Interviewer: The target is a bacterial macro domain-containing protein: MERHTKIFVFGSNLAGRHGKGAALFARQYHGAINGKGEGFQGASYAIPTKNQKLESLPLEQIKEAANRFKAFAATHPEMLFQVTPIGCGLAGYVPVEIAPMFEGCPDNCELPDEFRKVLERQAFF

The starting nanobody, numbered sequentially along its chain, is: QVQLVESGGGLVQAGGSLRLSCAASGSIDGDAVRGWYRQAPGKQRELVAAIIVRIFIIYADSVKGRFTLSRDNAKNTVYLQMNSLKPEDTAVYYCNVVDDEGYWGQGTQVTVSS

The predicted pose of the binder on its target:
Amino acid sequence: MERHTKIFVFGSNLAGRHGKGAALFARQYHGAINGKGEGFQGASYAIPTKNQKLESLPLEQIKEAANRFKAFAATHPEMLFQVTPIGCGLAGYVPVEIAPMFEGCPDNCELPDEFRKVLERQAFF
Amino acid sequence: QVQLVESGGGLVQAGGSLRLSCAASGSIDGDAVRGWYRQAPGKQRELVAAIIVRIFIIYADSVKGRFTLSRDNAKNTVYLQMNSLKPEDTAVYYCNVVDDEGYWGQGTQVTVSS
């Protein structure tokens, strides 16, 4: 199986205002597109964690966006997705709240250590 | 206002090691992107390594496996450990912090001789 493209997966806002932190970094270095708050863009993928007013989305809405990401990743096995700890920065959530959303993600997704540790503990018990 | 002070540059033989430090004064969001860029004479400034969302680290392909980025939150400092240095690593190294603005240090020279 050939993997040709690394995709930077970052937390965004619904307006696609990539003006701070990881989103600004994604725009500067990974082709994220201003105005596009969700989905594949350049060499990146945006998972919205904040609304248009930069307020944290409810966990249920973030989970829905994470599920759309997992579906996208499953249909693109030629890509390697570098998942950052979305929602755990400016949106204010912690890994135990977010990591379960990535349970069962495709094997072409590299999860942060903090998420892997949470998923390992939950699977153990 | 944030000020960044780099240290640890210098002259070193190929194969050697250096450790750069970047100490920040002032208030920085815990989620600010912190990292290092470098610029060789006549070339554009390029990303070397960055910490994203407190713990996730990205490296330029040319330094992967040789350079290690770390931080000390208590000292508000980031470090770049540079091992197996090559003449191609010769550049001015700049500390960078990306919050809702970009802040830059003054730069520290790293020179790697054959």
């Amino acid at each position: 199986m050939e993997r040709h493209t690394k995709i930077f997966v970052f937390g965004s806002n619904l307006a696609g205002r990539h003006g701070k932190g990881a989103a600004l970094f994604a725009r500067q270095y990974h082709g994220a597109i201003n105005g596009k708050g969700e989905g594949f863009q350049g060499a990146s993928y945006a998972i919205p964690t904040k609304n248009q007013k930069l307020e944290s989305l409810p966990l249920e809405q973030i989970k829905e966006a994470a599920n759309r990401f997992k579906a996208f990743a499953a249909t693109h096995p030629e890509m390697l997705f570098q998942v950052t700890p979305i929602g755990c920065g400016l949106a204010g959530y912690v890994p135990v709240e977010i990591a379960p959303m990535f349970e069962g993600c495709p094997d072409n997704c590299e999860l942060p250590d903090e998420f892997r540790k949470v998923l390992e503990r939950q699977a153990f018990f | 206002q944030v000020q960044l002070v780099e240290s640890g540059g210098g002259l070193v033989q190929a194969g050697g090691s250096l450790r750069l430090s970047c100490a920040a004064s002032g208030s920085i969001d815990g989620d600010a992107v912190r990292g290092w860029y470098r610029q060789a004479p006549g070339k554009q400034r390029e990303l070397v390594a960055a910490i994203i969302v407190r713990i996730f680290i990205i490296y330029a392909d040319s330094v992967k496996g040789r350079f290690t980025l770390s931080r000390d939150n208590a000292k508000n400092t980031v470090y770049l450990q540079m091992n197996s240095l090559k003449p191609e690593d010769t550049a001015v190294y700049y500390c960078n912090v990306v919050d809702d603005e970009g802040y830059w240090g003054q730069g520290t020279q790293v020179t790697v001789s054959s």

Designer: All structures and outcomes here are computed rather than measured, so real binding may differ.

Interviewer: The first variant is F56Y/I57T/G102D. What happens?

Designer: In CDR2, F56 rests against target T84 and P85, while I57 and CDR3's G102 lack steady contacts. The modelled interface improves, making this the working design. Y56 additionally reaches target P112, and D102 hydrogen-bonds to target Y29. Either could help, but their effects aren't separated.

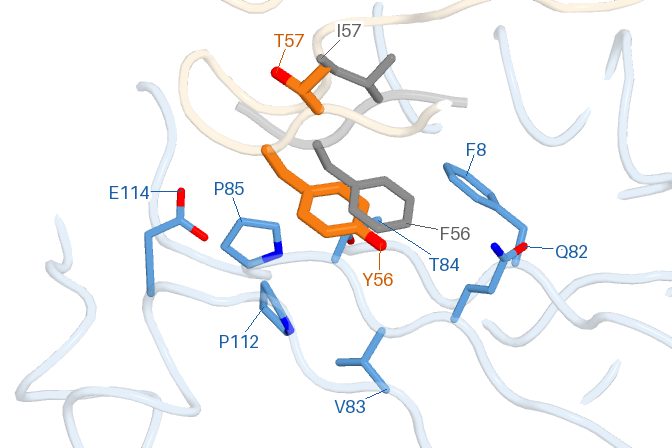
F56Y/I57T near target T84, P85 and P112, with old side chains gray, new ones orange and target residues blue. The close-ups each come from a single predicted structure, whose polar contacts are dashed; the text follows the consensus of the predictions, so the two can differ.

Interviewer: What about D102W?

Designer: That replaces the aspartate bonded to target Y29, and it underperforms in silico. Tryptophan lies against target L24, F25 and Q28, but this apparently doesn't repay the lost hydrogen bond.

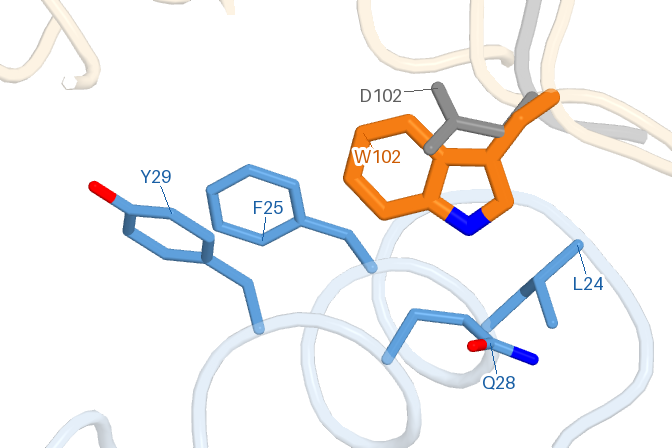
D102W beside target L24, F25, Q28 and Y29.

Interviewer: And R54Y, in CDR2?

Designer: The arginine only grazes target G89, yet predicted binding is greatly reduced. Tyrosine finds no steady partner. Charge may matter, though these contacts don't explain the drop.

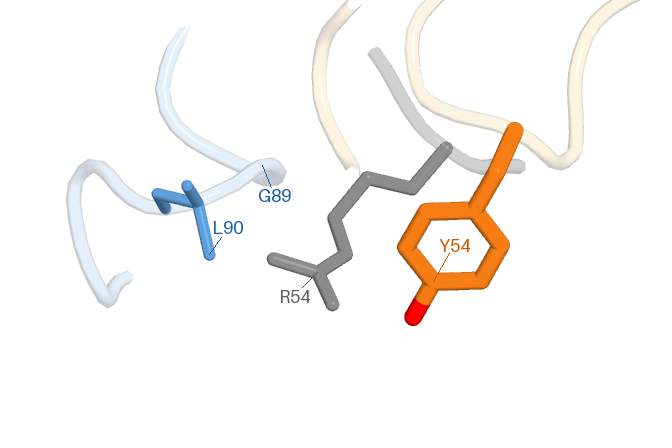
R54Y with target G89 and L90.

Interviewer: How does I58M fare?

Designer: This CDR2 isoleucine has no lasting target contact at present. The variant scores above the working design and replaces it. Methionine reaches target F8 and F25, probably because its longer, flexible chain fits against their rings. Binder D102 also gains a hydrogen bond to target Q28.

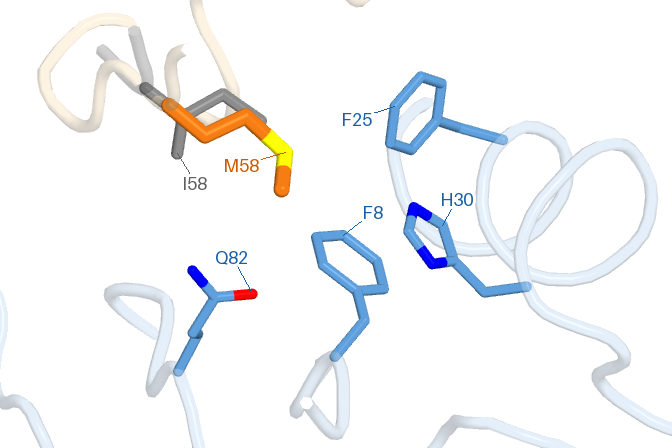
I58M among target F8, F25, H30 and Q82.

Interviewer: What does A50I do?

Designer: A50, in CDR2, just brushes target F25. The modelled interface deteriorates. Isoleucine contacts that ring, but binder I52 and M58 lose it, and framework Y37 loses its packing against target Y29. The added bulk seems to displace its neighbours.

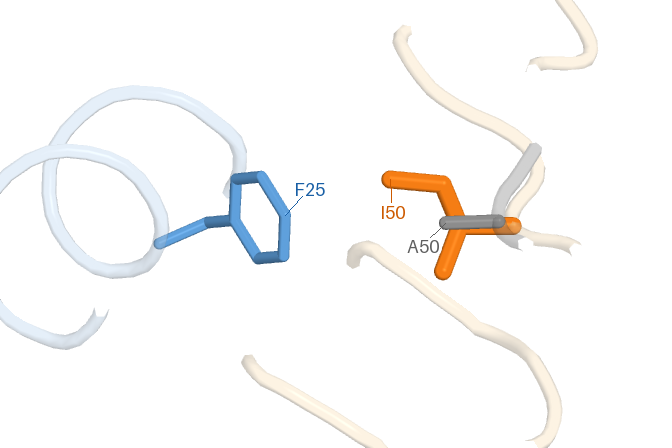
A50I next to target F25.

Interviewer: And D29I/D31Y/I52T together?

Designer: In CDR1, D29 forms a salt bridge with target K20, while D31 touches target G89 and hydrogen-bonds to the L90 backbone. CDR2's I52 meets target F8 and F25. The variant scores far below the working design. It cannot be placed reliably on the target, and no single edit can be blamed.

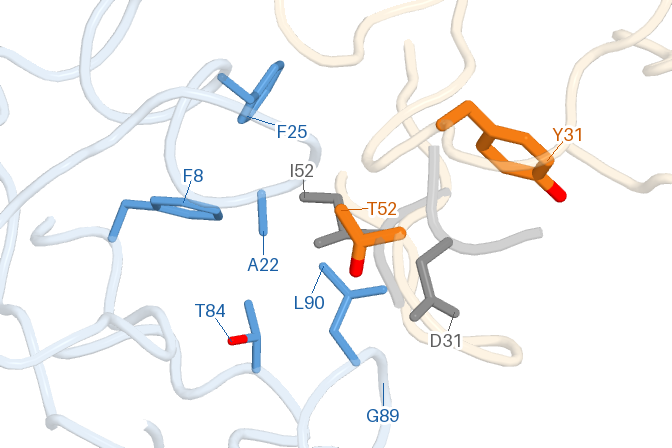
I52T/D31Y laid onto the earlier design's pose, near target F8, F25, G89 and L90.

Interviewer: What about V33L, in CDR1?

Designer: Valine sits against target G21 and F25. The edit is predicted to be severely damaging, and no dependable binding arrangement emerges. Perhaps the space is too tight for an extra carbon.

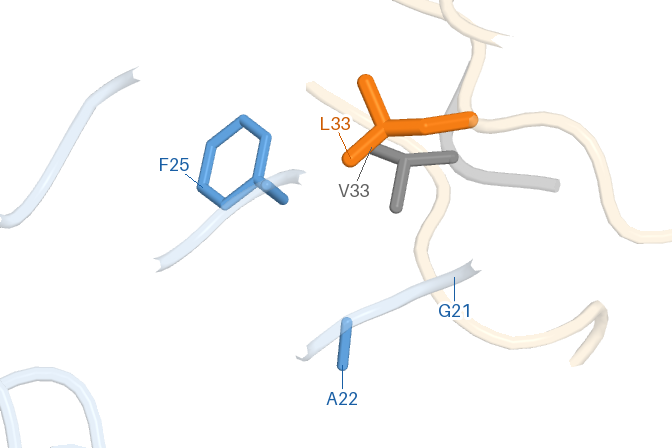
V33L with target G21, A22 and F25.

Interviewer: How about D31H/I52L/D100M?

Designer: D31 holds the target's G89–L90 loop, I52 meets its F8 and F25, and CDR3's D100 skims its G19, K20 and L24. This variant underperforms badly in silico. Its placement is uncertain, so contacts can't tell us why.

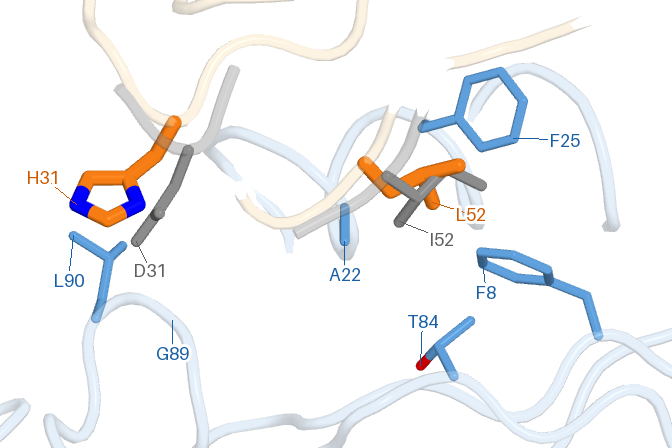
I52L/D31H near target F8, F25, G89 and L90.

Interviewer: What happens with V53T?

Designer: This CDR2 valine leans on target P85. Predicted binding is sharply reduced. Threonine hardly reaches the proline, and hydrogen bonds to target G21, Q28 and L90 disappear elsewhere. Although similar in shape, it carries a hydroxyl that probably suits the nonpolar ring poorly.

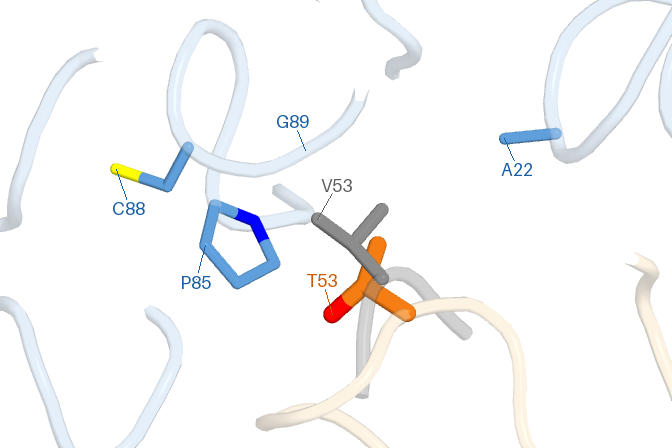
V53T beside target P85, C88 and G89.

Interviewer: And D99I, in CDR3?

Designer: D99 makes a backbone-to-backbone hydrogen bond with target G21. The modelled interface deteriorates markedly. Isoleucine keeps that bond, but binder D29 loses packing against target K20, and binder D102 loses its bond to target Q28. Aspartate may support the loop's shape indirectly.

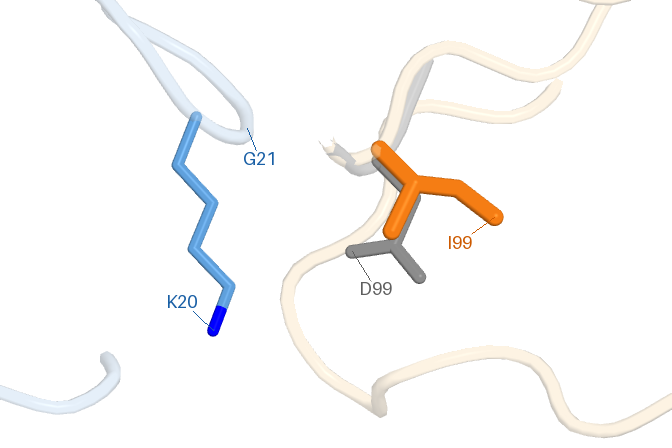
D99I with target K20 and G21.

Interviewer: What does I55T do?

Designer: I55, in CDR2, lies against target P85 and E114. The variant strongly outperforms the working design in silico and is carried forward. Threonine itself only grazes E114, but binder R54 now contacts target C88 and P95, and binder V33 reaches target A22. A smaller side chain may let its neighbours settle closer.

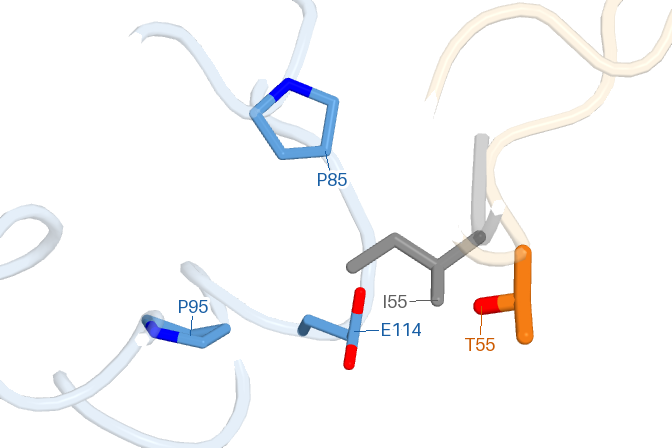
I55T among target P85, P95 and E114.

Interviewer: How does D29Q compare?

Designer: D29 pairs with the target's positively charged K20. The variant scores far below the working design. Neutral glutamine holds no steady contact, and binder D31 loses its bond to target L90, suggesting that the salt bridge helps anchor CDR1.

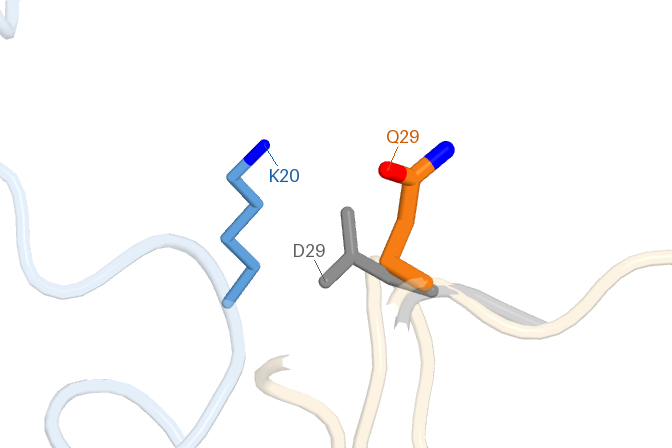
D29Q next to target K20.

Interviewer: And Y56H?

Designer: Tyrosine covers target T84, P85 and P112. Predicted binding is essentially unchanged, and the working design keeps Y56. Histidine touches the same residues, so a flat ring may be what this patch needs.

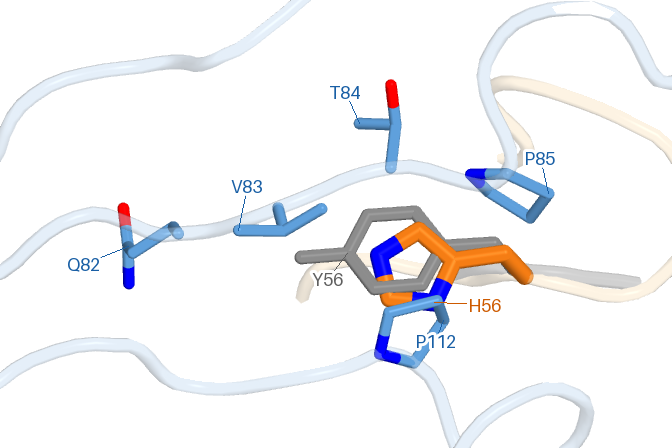
Y56H beside target T84, P85 and P112.

Interviewer: What about R54P?

Designer: R54 now runs along target C88 and P95 and forms a salt bridge with target E114. The edit is predicted to be highly damaging. Proline keeps none of these contacts, although binder T55 gains a hydrogen bond to E114. Lost reach and charge, or a constrained backbone, could be responsible.

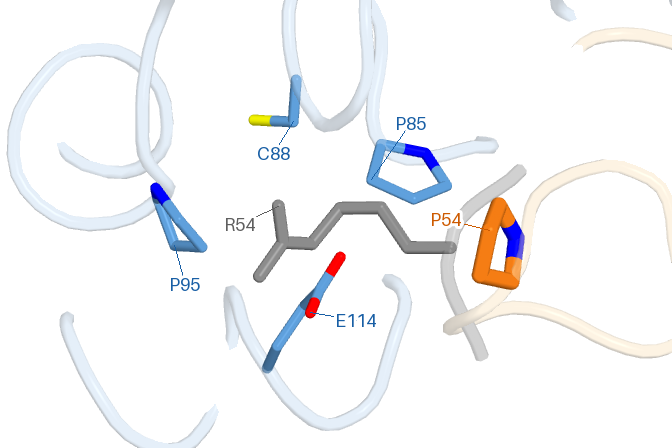
R54P with target C88, P95 and E114.

Interviewer: How does D31Y/I52V/D100E fare?

Designer: D31 engages target G89 and L90, I52 meets target F8 and F25, and D100 lightly touches target G19, K20 and L24. Predicted binding is greatly reduced, with no trustworthy placement. Each combination altering binder positions 31 and 52 has behaved this way, but none isolates either.

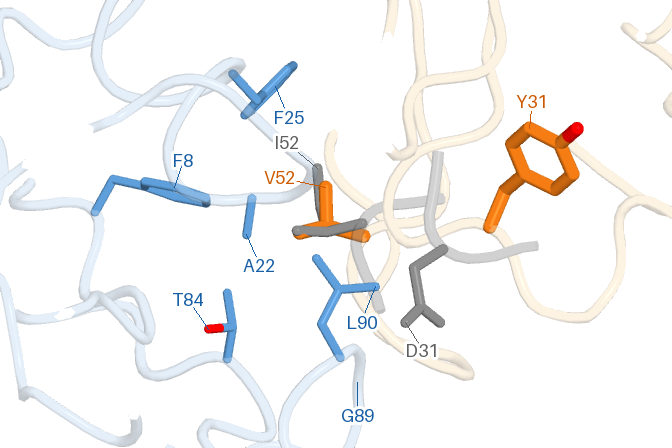
I52V/D31Y near target F8, F25, G89 and L90.

Interviewer: And D31T alone?

Designer: Besides touching target G89 and L90, the aspartate hydrogen-bonds to the latter's backbone. The modelled interface deteriorates sharply. Threonine retains the packing but not the bond, and binder R54 loses target C88 and P95. That hydrogen bond probably helps position the nanobody.

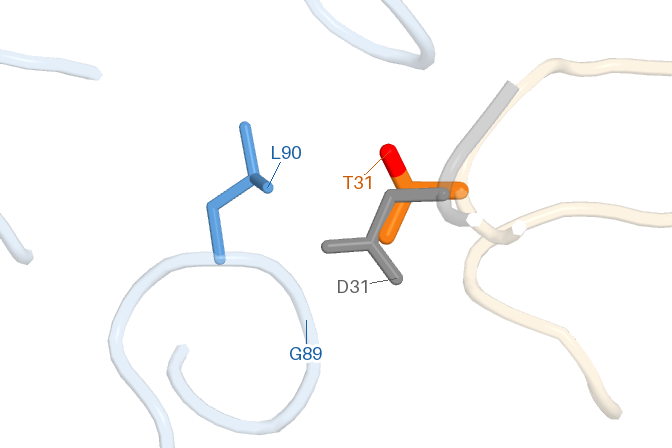
D31T beside target G89 and L90.

Interviewer: What happens with N96I/V98E/D99Y, all in CDR3?

Designer: N96 brushes target Y29, V98 rests on target L24 and F25, and D99 bonds to target G21. The variant underperforms by a wide margin in silico. I96 has no steady partner, E98 keeps only L24, and Y99 trades the backbone bond for contact with target K20, whose salt bridge to binder D29 is lost. That loss, or placing charge on a hydrophobic patch, could contribute.

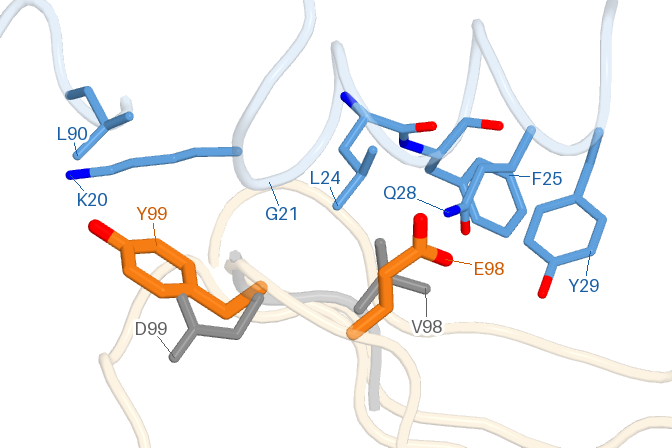
V98E/D99Y among target K20, G21, L24 and F25.

Interviewer: And D29G?

Designer: This removes the side chain paired with target K20, and it scores below the working design. Glycine makes no lasting contact. The penalty is smaller than with glutamine, but both point to the salt bridge being useful.

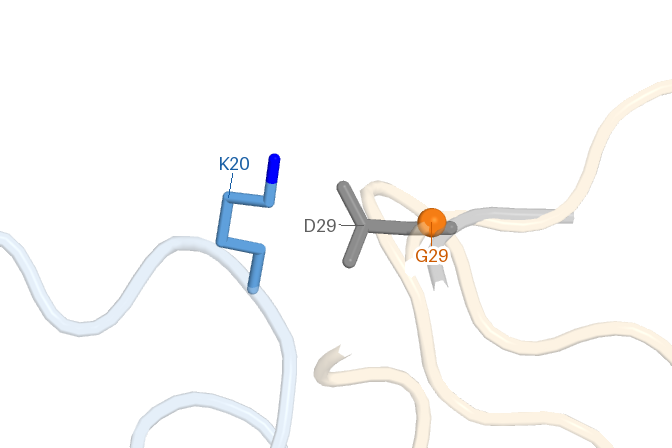
D29G next to target K20.

Interviewer: Which design comes out best overall?

Designer: The one carrying I55T/F56Y/I57T/I58M/G102D. It scores far above the start, and its interface is confidently predicted: QVQLVESGGGLVQAGGSLRLSCAASGSIDGDAVRGWYRQAPGKQRELVAAIIVRTYTMYADSVKGRFTLSRDNAKNTVYLQMNSLKPEDTAVYYCNVVDDEDYWGQGTQVTVSS

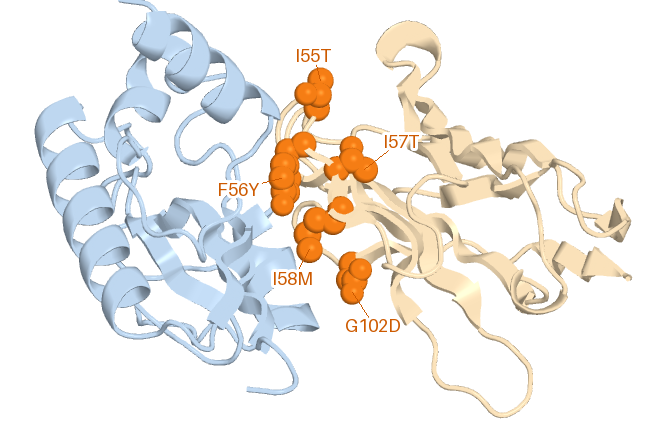
The whole final complex, with the target pale blue, the binder pale orange and side chains that differ from the start as orange spheres.

Interviewer: So what does this target want from a binder?

Designer: The predictions favor specific polar anchors: aspartate at binder position 29 for target K20, at 31 for the target's L90 backbone, and at 102 for target Q28 and Y29. They also favor arginine at 54, reaching target C88, P95 and E114, and keeping aspartate at 99, even though its bond to target G21 uses the backbone.

Among these anchors, they favor modestly sized hydrophobic side chains: binder V33, I52, M58 and V98 around target F8, L24 and F25, and binder V53 against target P85. Position 56 suits a ring, either tyrosine or histidine, while position 55 does much better with small threonine than with isoleucine.

They disfavor extra bulk at binder positions 33, 50 and 102, a hydroxyl at 53, and removal of the polar anchors. An edit is best judged across the whole modelled interface, since a side chain can gain contacts at its neighbours' expense, or give some up while they gain.